# Mutations in a minibinder against a TetR/AcrR family regulator

The target is a TetR/AcrR family transcriptional regulator from Bacillaceae.

Target sequence: MHNHNIQKKKPGRPKMTNDSNITRDQILQTASFLFMTYGYEGVSMEQVADASNVTKASVYYYFKNKATLFTIAVSSMFRRIKIQTDKLLNSSNGLKHRLYEVTFEHLIRPHIDFETLLQEASLSLTEEHIQEIRTAENEVHQALENIFKQAMENGEIVVKNPLLLAHAFSTVTMIRNKKELIIELGGPEKTAQALVDLFWVGIGPK

Starting binder sequence: MKKVYEKAVKGPKSEEEAKELVEELLELSNDEFLEVRIKLLKRNPKKLPDAFQEAHDLKLARMYFGRSN

All structures and binding outcomes described here are computed, not measured.

## Design 1: p.Asn30Thr/p.Leu34Trp

Should p.Asn30Thr/p.Leu34Trp be adopted, the target is predicted to be held more weakly. In helix 3 of the starting binder, Asn30 rests against target Phe33 and Thr37, and Leu34 against target Phe33 and Leu34. The variant has no reliable pose, so its contacts are unknown. Tryptophan may crowd this patch, but the two effects cannot be separated, and neither mutation is kept.

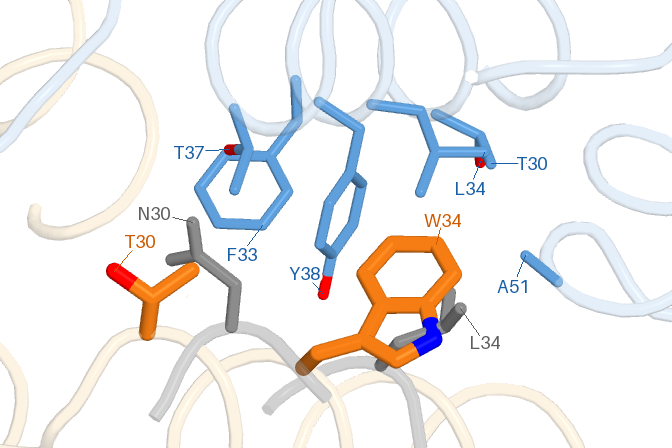
Close-up of p.Asn30Thr/p.Leu34Trp near target Phe33, Leu34 and Thr37, with old side chains gray, new ones orange and target residues blue. Each close-up shows one of several predicted models, with close polar atoms joined by dashes; the text goes by what most predictions agree on, which may be fewer bonds.

## Design 2: p.Arg37Ala/p.Ala61Tyr

With the starting binder as the baseline, p.Arg37Ala/p.Ala61Tyr lowers predicted affinity. Binder Arg37, in helix 3, hydrogen-bonds to target Gln26 and Thr30, while Ala61, in helix 4, touches target Ile81. The variant cannot be placed with confidence. Losing the arginine's bonds or forcing a ring into an alanine's space could be responsible, and both mutations are dropped.

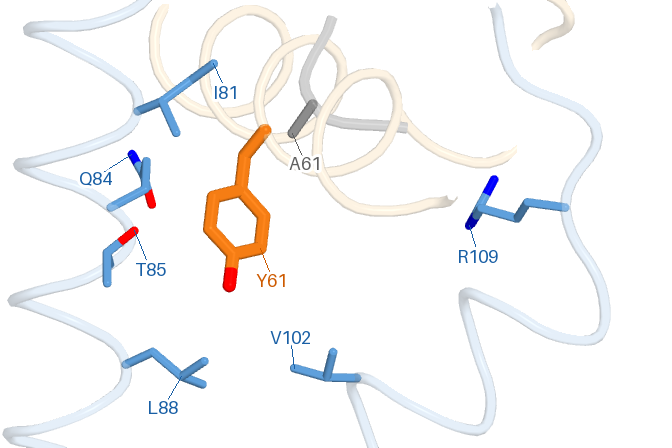
The p.Ala61Tyr site with target Ile81, Gln84, Thr85 and Leu88.

## Design 3: p.Ala18Lys/p.Ala61Met

The p.Ala18Lys/p.Ala61Met variant is predicted to bind about as well as the starting binder. Binder position 18, in helix 2, makes no lasting target contact as either residue. Met61 retains target Ile81 and extends to Gln84 and Leu88, but binder Phe65 loses its own contact with Ile81. These changes may offset each other, and the starting binder is retained.

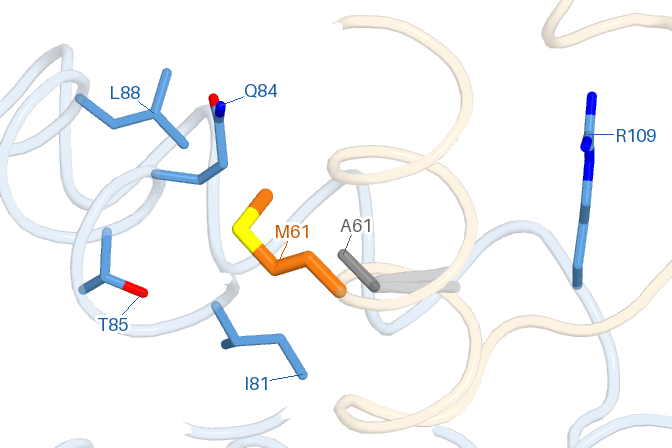
The p.Ala61Met site with target Ile81, Gln84 and Leu88.

## Design 4: p.Ser68Phe

Should p.Ser68Phe be adopted, the target is expected to be held much more tightly. In the binder's C-terminal loop, the backbone of Ser68 hydrogen-bonds to target Asp113. Phe68 gives up that bond and lies against target Met174. An aromatic ring on a nonpolar side chain plausibly anchors the tail better than an exposed hydrogen bond does. This variant becomes the best design so far.

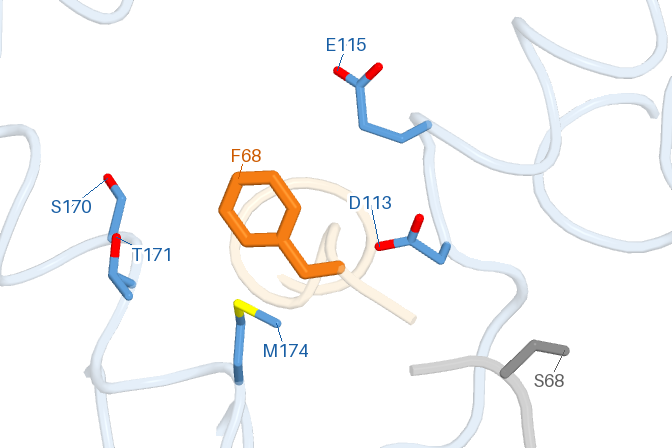
p.Ser68Phe near target Asp113 and Met174, with the old binder laid onto the new pose.

## Design 5: p.Leu60Asn

Relative to the best design so far, p.Leu60Asn sharply lowers predicted affinity. Binder Leu60, in helix 4, nestles among target Phe33, Met36 and Met77. Asn60 keeps Met77 and touches Ile81 but loses the other two, and the backbone of binder Leu26 no longer bonds to target Arg109. A polar amide is probably costly to bury in this hydrophobic pocket. Leu60 stays.

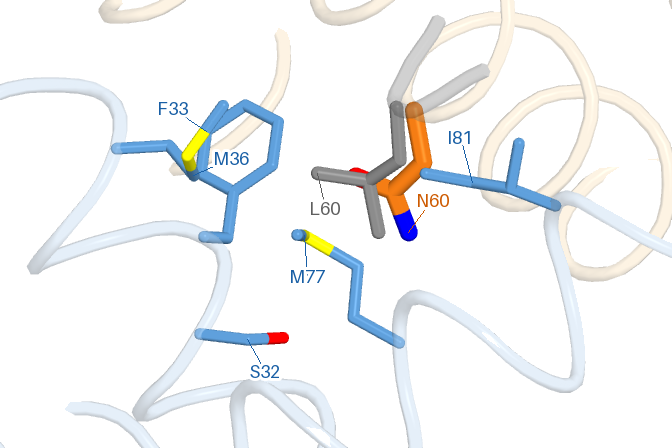
p.Leu60Asn among target Phe33, Met36, Met77 and Ile81.

## Design 6: p.Phe65Tyr

The p.Phe65Tyr variant is a weaker predicted binder than the best design so far. Phe65, in the binder's C-terminal loop, contacts target Ile81 and Val140, and its backbone bonds to His106. Tyr65 instead hydrogen-bonds to target Thr85 and leans on Arg109, and binder Leu26 loses its bond to that arginine. The hydroxyl seems to draw the ring away from its nonpolar site. Phe65 is retained.

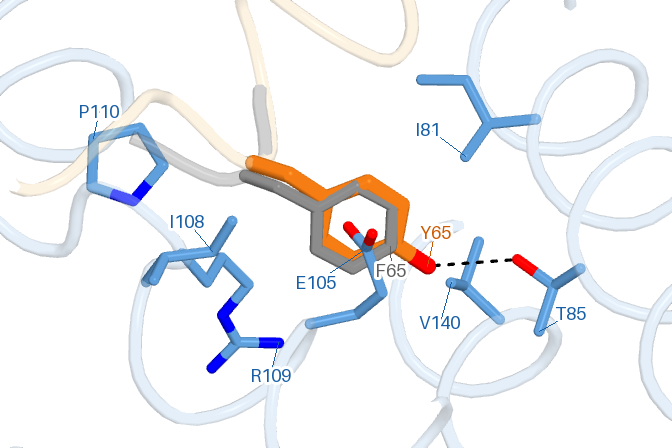
p.Phe65Tyr near target Ile81, Thr85, Arg109 and Val140, with the old binder laid onto the new pose.

## Design 7: p.Asp31Ala

Should p.Asp31Ala be adopted, the target is predicted to be held about equally tightly. Binder Asp31, in helix 3, hydrogen-bonds to target Tyr38, which Ala31 only grazes. The bond from binder Leu26 to target Arg109 also disappears. Neither bond appears essential, which suggests that losing the Leu26 bond does not by itself explain designs 5 and 6. The mutation is not kept.

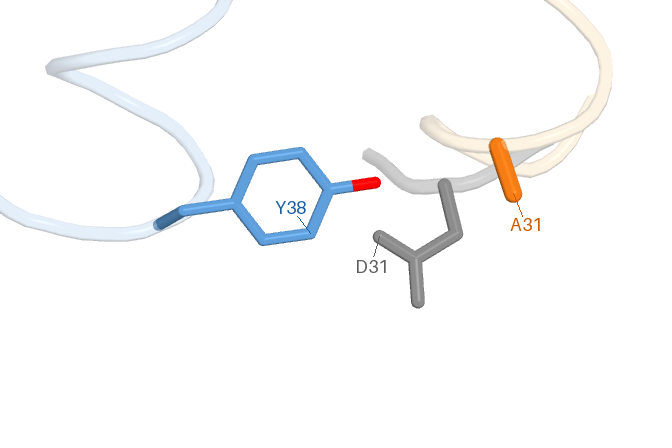
p.Asp31Ala beside target Tyr38.

## Design 8: p.Leu58Phe/p.Lys59Gln

Against the best design so far, p.Leu58Phe/p.Lys59Gln greatly reduces predicted affinity. In binder helix 4, Leu58 rests on target Gln84, which Phe58 scarcely reaches. Lys59 lies against target Phe33, whereas Gln59 contacts Arg109 instead. Binder Leu48 and Phe68 gain contacts with target Gln26 and Ser170, respectively, without rescuing the design. Poorer packing at either mutated site may be the cause, and both mutations are discarded.

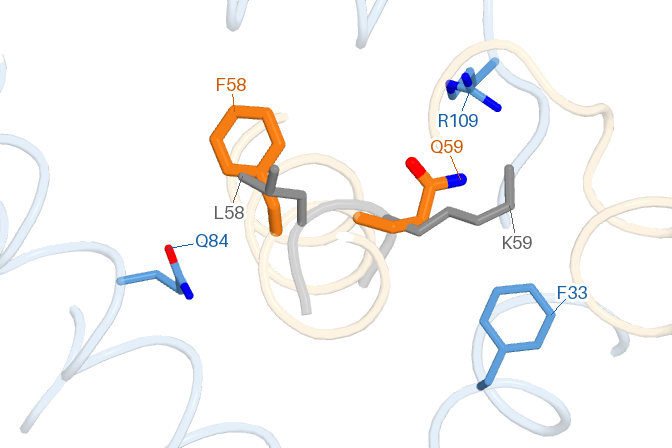
p.Leu58Phe/p.Lys59Gln with target Phe33, Gln84 and Arg109.

## Design 9: p.His56Phe/p.Lys59Leu

The p.His56Phe/p.Lys59Leu variant is a stronger predicted binder than the best design so far. In binder helix 4, Phe56 keeps the histidine's contact with target Gln29 and adds Phe33, while Leu59 keeps Phe33 and adds Arg109. Binder Asn30 and Met63 also engage Arg109, and Arg37 settles against target Thr30, although Phe65 loses target Val140.

Enclosing target Phe33 in nonpolar side chains probably helps, as may removing a positive charge near Arg109. Neither mutation can be credited alone, and both are carried forward with Phe68.

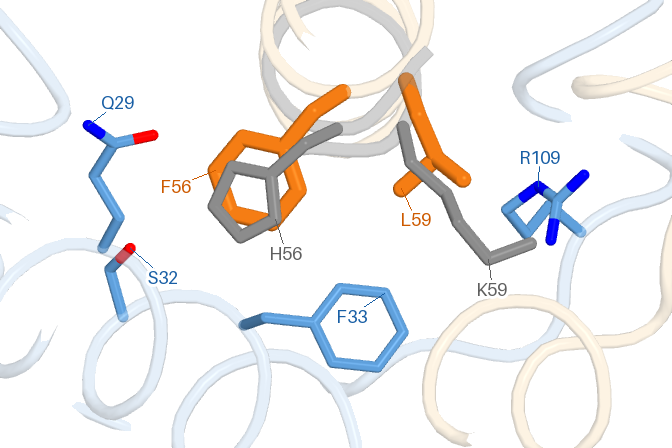
p.His56Phe/p.Lys59Leu with target Gln29, Phe33 and Arg109.

## Design 10: p.Leu34Trp/p.Leu48Asn

Should p.Leu34Trp/p.Leu48Asn be adopted, the target is expected to be held far more weakly. Binder Leu34 contacts target Phe33 and Leu34, while Leu48, in a loop, only brushes target Gln26. No dependable pose emerges. Trp34 is shared with design 1, which hints that it is too bulky, but it is not tested alone in either case. Both leucines stay.

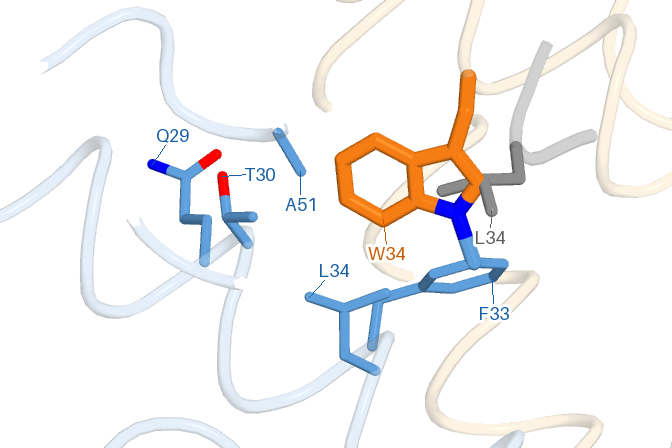
The p.Leu34Trp site with target Thr30, Phe33, Leu34 and Ala51.

## Design 11: p.Arg37Asn

Compared with the best design so far, p.Arg37Asn leaves predicted affinity near baseline. Binder Arg37 hydrogen-bonds to target Gln26 and Thr30. Asn37 keeps the Thr30 bond and trades Gln26 for the backbone of target Ala51. Elsewhere, binder Met63 gains target Phe33, the Phe65 backbone bonds to target His106, and Asn30 loses target Thr37. A shorter hydrogen-bonding side chain apparently suffices here, but without a gain Arg37 stays.

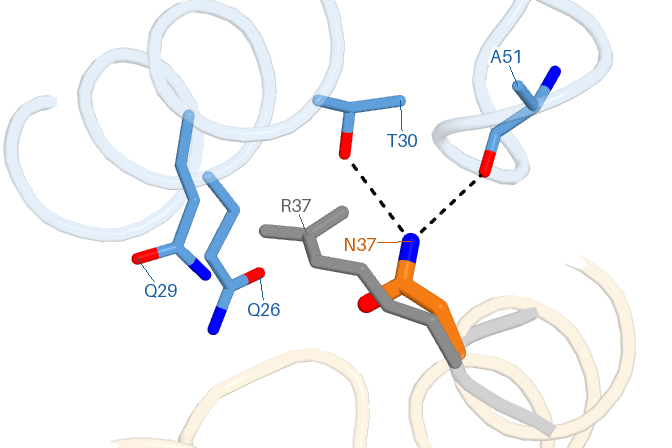
p.Arg37Asn with target Gln26, Thr30 and Ala51.

## Design 12: p.Arg67Gly

The p.Arg67Gly variant is predicted to bind more strongly than the best design so far. Arg67, in the binder's C-terminal loop, forms a salt bridge with target Asp113 and touches Glu115 and Met174. Gly67 makes only glancing contacts, and binder Glu23 comes close to the like-charged target Glu101. These changes do not explain the gain. Glycine's flexibility may allow neighboring Phe65 and Phe68 to seat better. The mutation is carried forward.

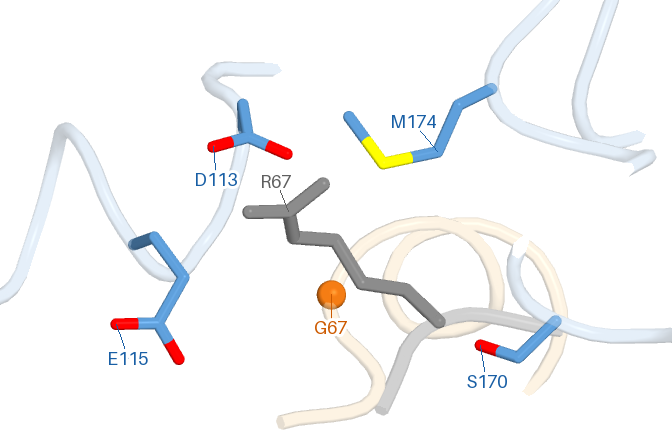
p.Arg67Gly with target Asp113, Glu115 and Met174.

## Design 13: p.Asn30Gln/p.Arg37Asn

Should p.Asn30Gln/p.Arg37Asn be adopted, the modelled hold on the target becomes much weaker. Binder Gln30 preserves the asparagine's contact with target Phe33 and its bond to the Pro110 backbone, but loses Thr37 and the hydrogen bond to Arg109. Binder Asn37 bonds to target Thr30 but not Gln26. Helix 4 also loses contacts with target Met36, Arg80 and Gln84, while gaining others with Ser32, Phe33 and Glu105.

Because p.Arg37Asn is roughly neutral in design 11, the longer Gln30 is the likelier cause, although that comparison predates Gly67 and the mutations may interact. Neither is kept.

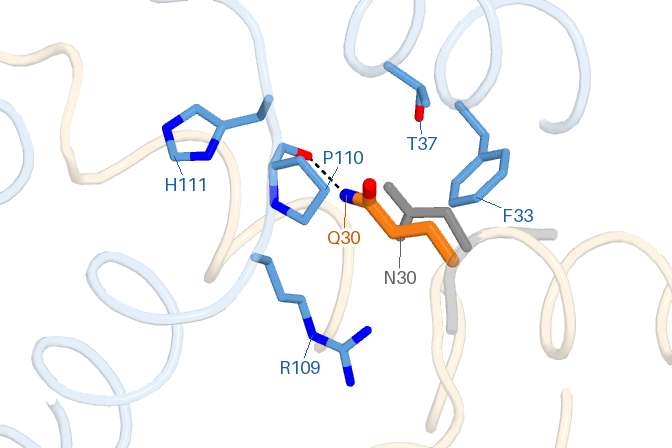
The p.Asn30Gln site with target Phe33, Thr37, Arg109 and Pro110.

## Design 14: p.Ala61Val

With the best design so far as the baseline, p.Ala61Val lowers predicted affinity. Both side chains touch target Ile81 and Gln84, but the contacts around them shift. Binder Asp57 loses its packing against target Arg80, and Arg37 against target Thr30, while gains include a salt bridge from binder Arg62 to target Glu105. Since methionine is tolerated in design 3, size alone is an unlikely explanation. Valine's branching close to the backbone may suit this helical site poorly. Ala61 stays.

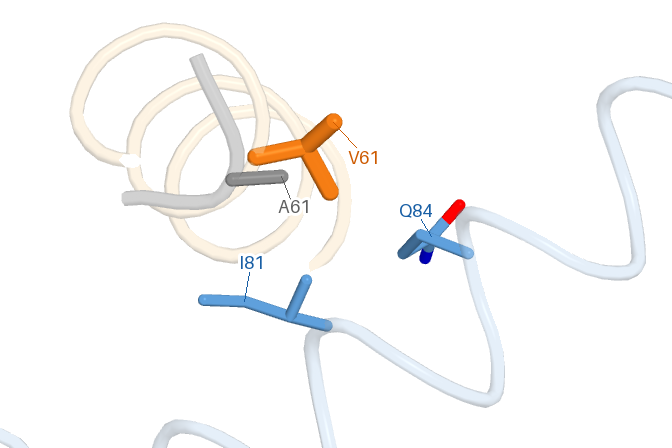
p.Ala61Val against target Ile81 and Gln84.

## Design 15: p.Asn69Gln

The p.Asn69Gln variant is predicted to bind much like the best design so far. The binder's terminal Asn69 skims target Glu115, Arg134, Glu137, His141 and His167, while Gln69 skims only Glu115. Binder Leu34 also loses contact with target Leu34. So loosely engaged a terminus probably contributes little with either amide, and the mutation is not kept.

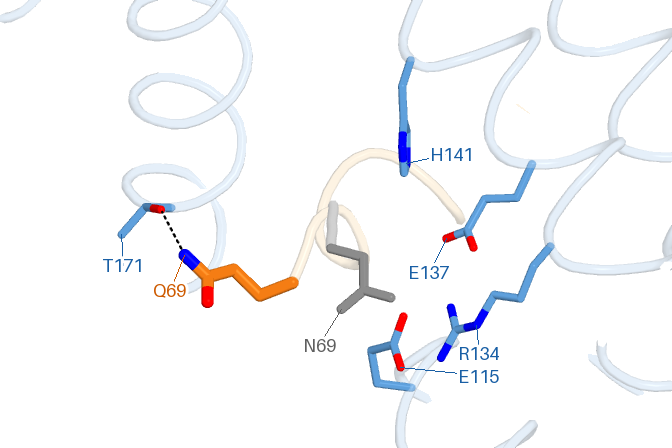
p.Asn69Gln near target Glu115, Arg134, Glu137 and His141.

## What the target wants from a binder

The best design overall is design 12, which carries p.His56Phe/p.Lys59Leu/p.Arg67Gly/p.Ser68Phe. It has a confidently modelled interface and is predicted to bind far more strongly than the starting binder.

Final binder sequence: MKKVYEKAVKGPKSEEEAKELVEELLELSNDEFLEVRIKLLKRNPKKLPDAFQEAFDLLLARMYFGGFN

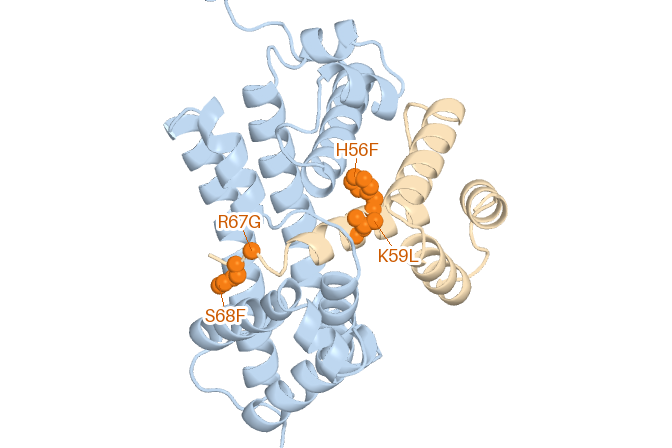
The whole final complex, with the target pale blue, the binder pale orange and side chains that differ from the start as orange spheres.

The predictions favor a nonpolar cluster around target Phe33, formed by binder Leu34, Phe56, Leu59 and Leu60, with Leu60 also reaching target Met36 and Met77. They also favor an aromatic tail, apparently helped by a flexible Gly67. In the final model, binder Phe65 lies against target Thr85, Val102 and Leu144, and Phe68 against target His141, Leu144, Ala166, His167 and Ser170. Binder Tyr64, which is never varied, packs among target Phe78, Ile81, Phe114 and Val140 and hydrogen-bonds to Glu137 and His141.

Among the polar positions, the models support asparagine at binder position 30, bonded to target Arg109 and Pro110, and a hydrogen-bonding side chain at 37, facing target Thr30. Binder Asp31 and Asn69 appear less important.

The predictions disfavor a polar amide at binder position 60, valine at 61 and an added hydroxyl at 65. Trp34, Gln30, Phe58 with Gln59, and Ala37 with Tyr61 also warrant caution, although each is seen only in a paired change.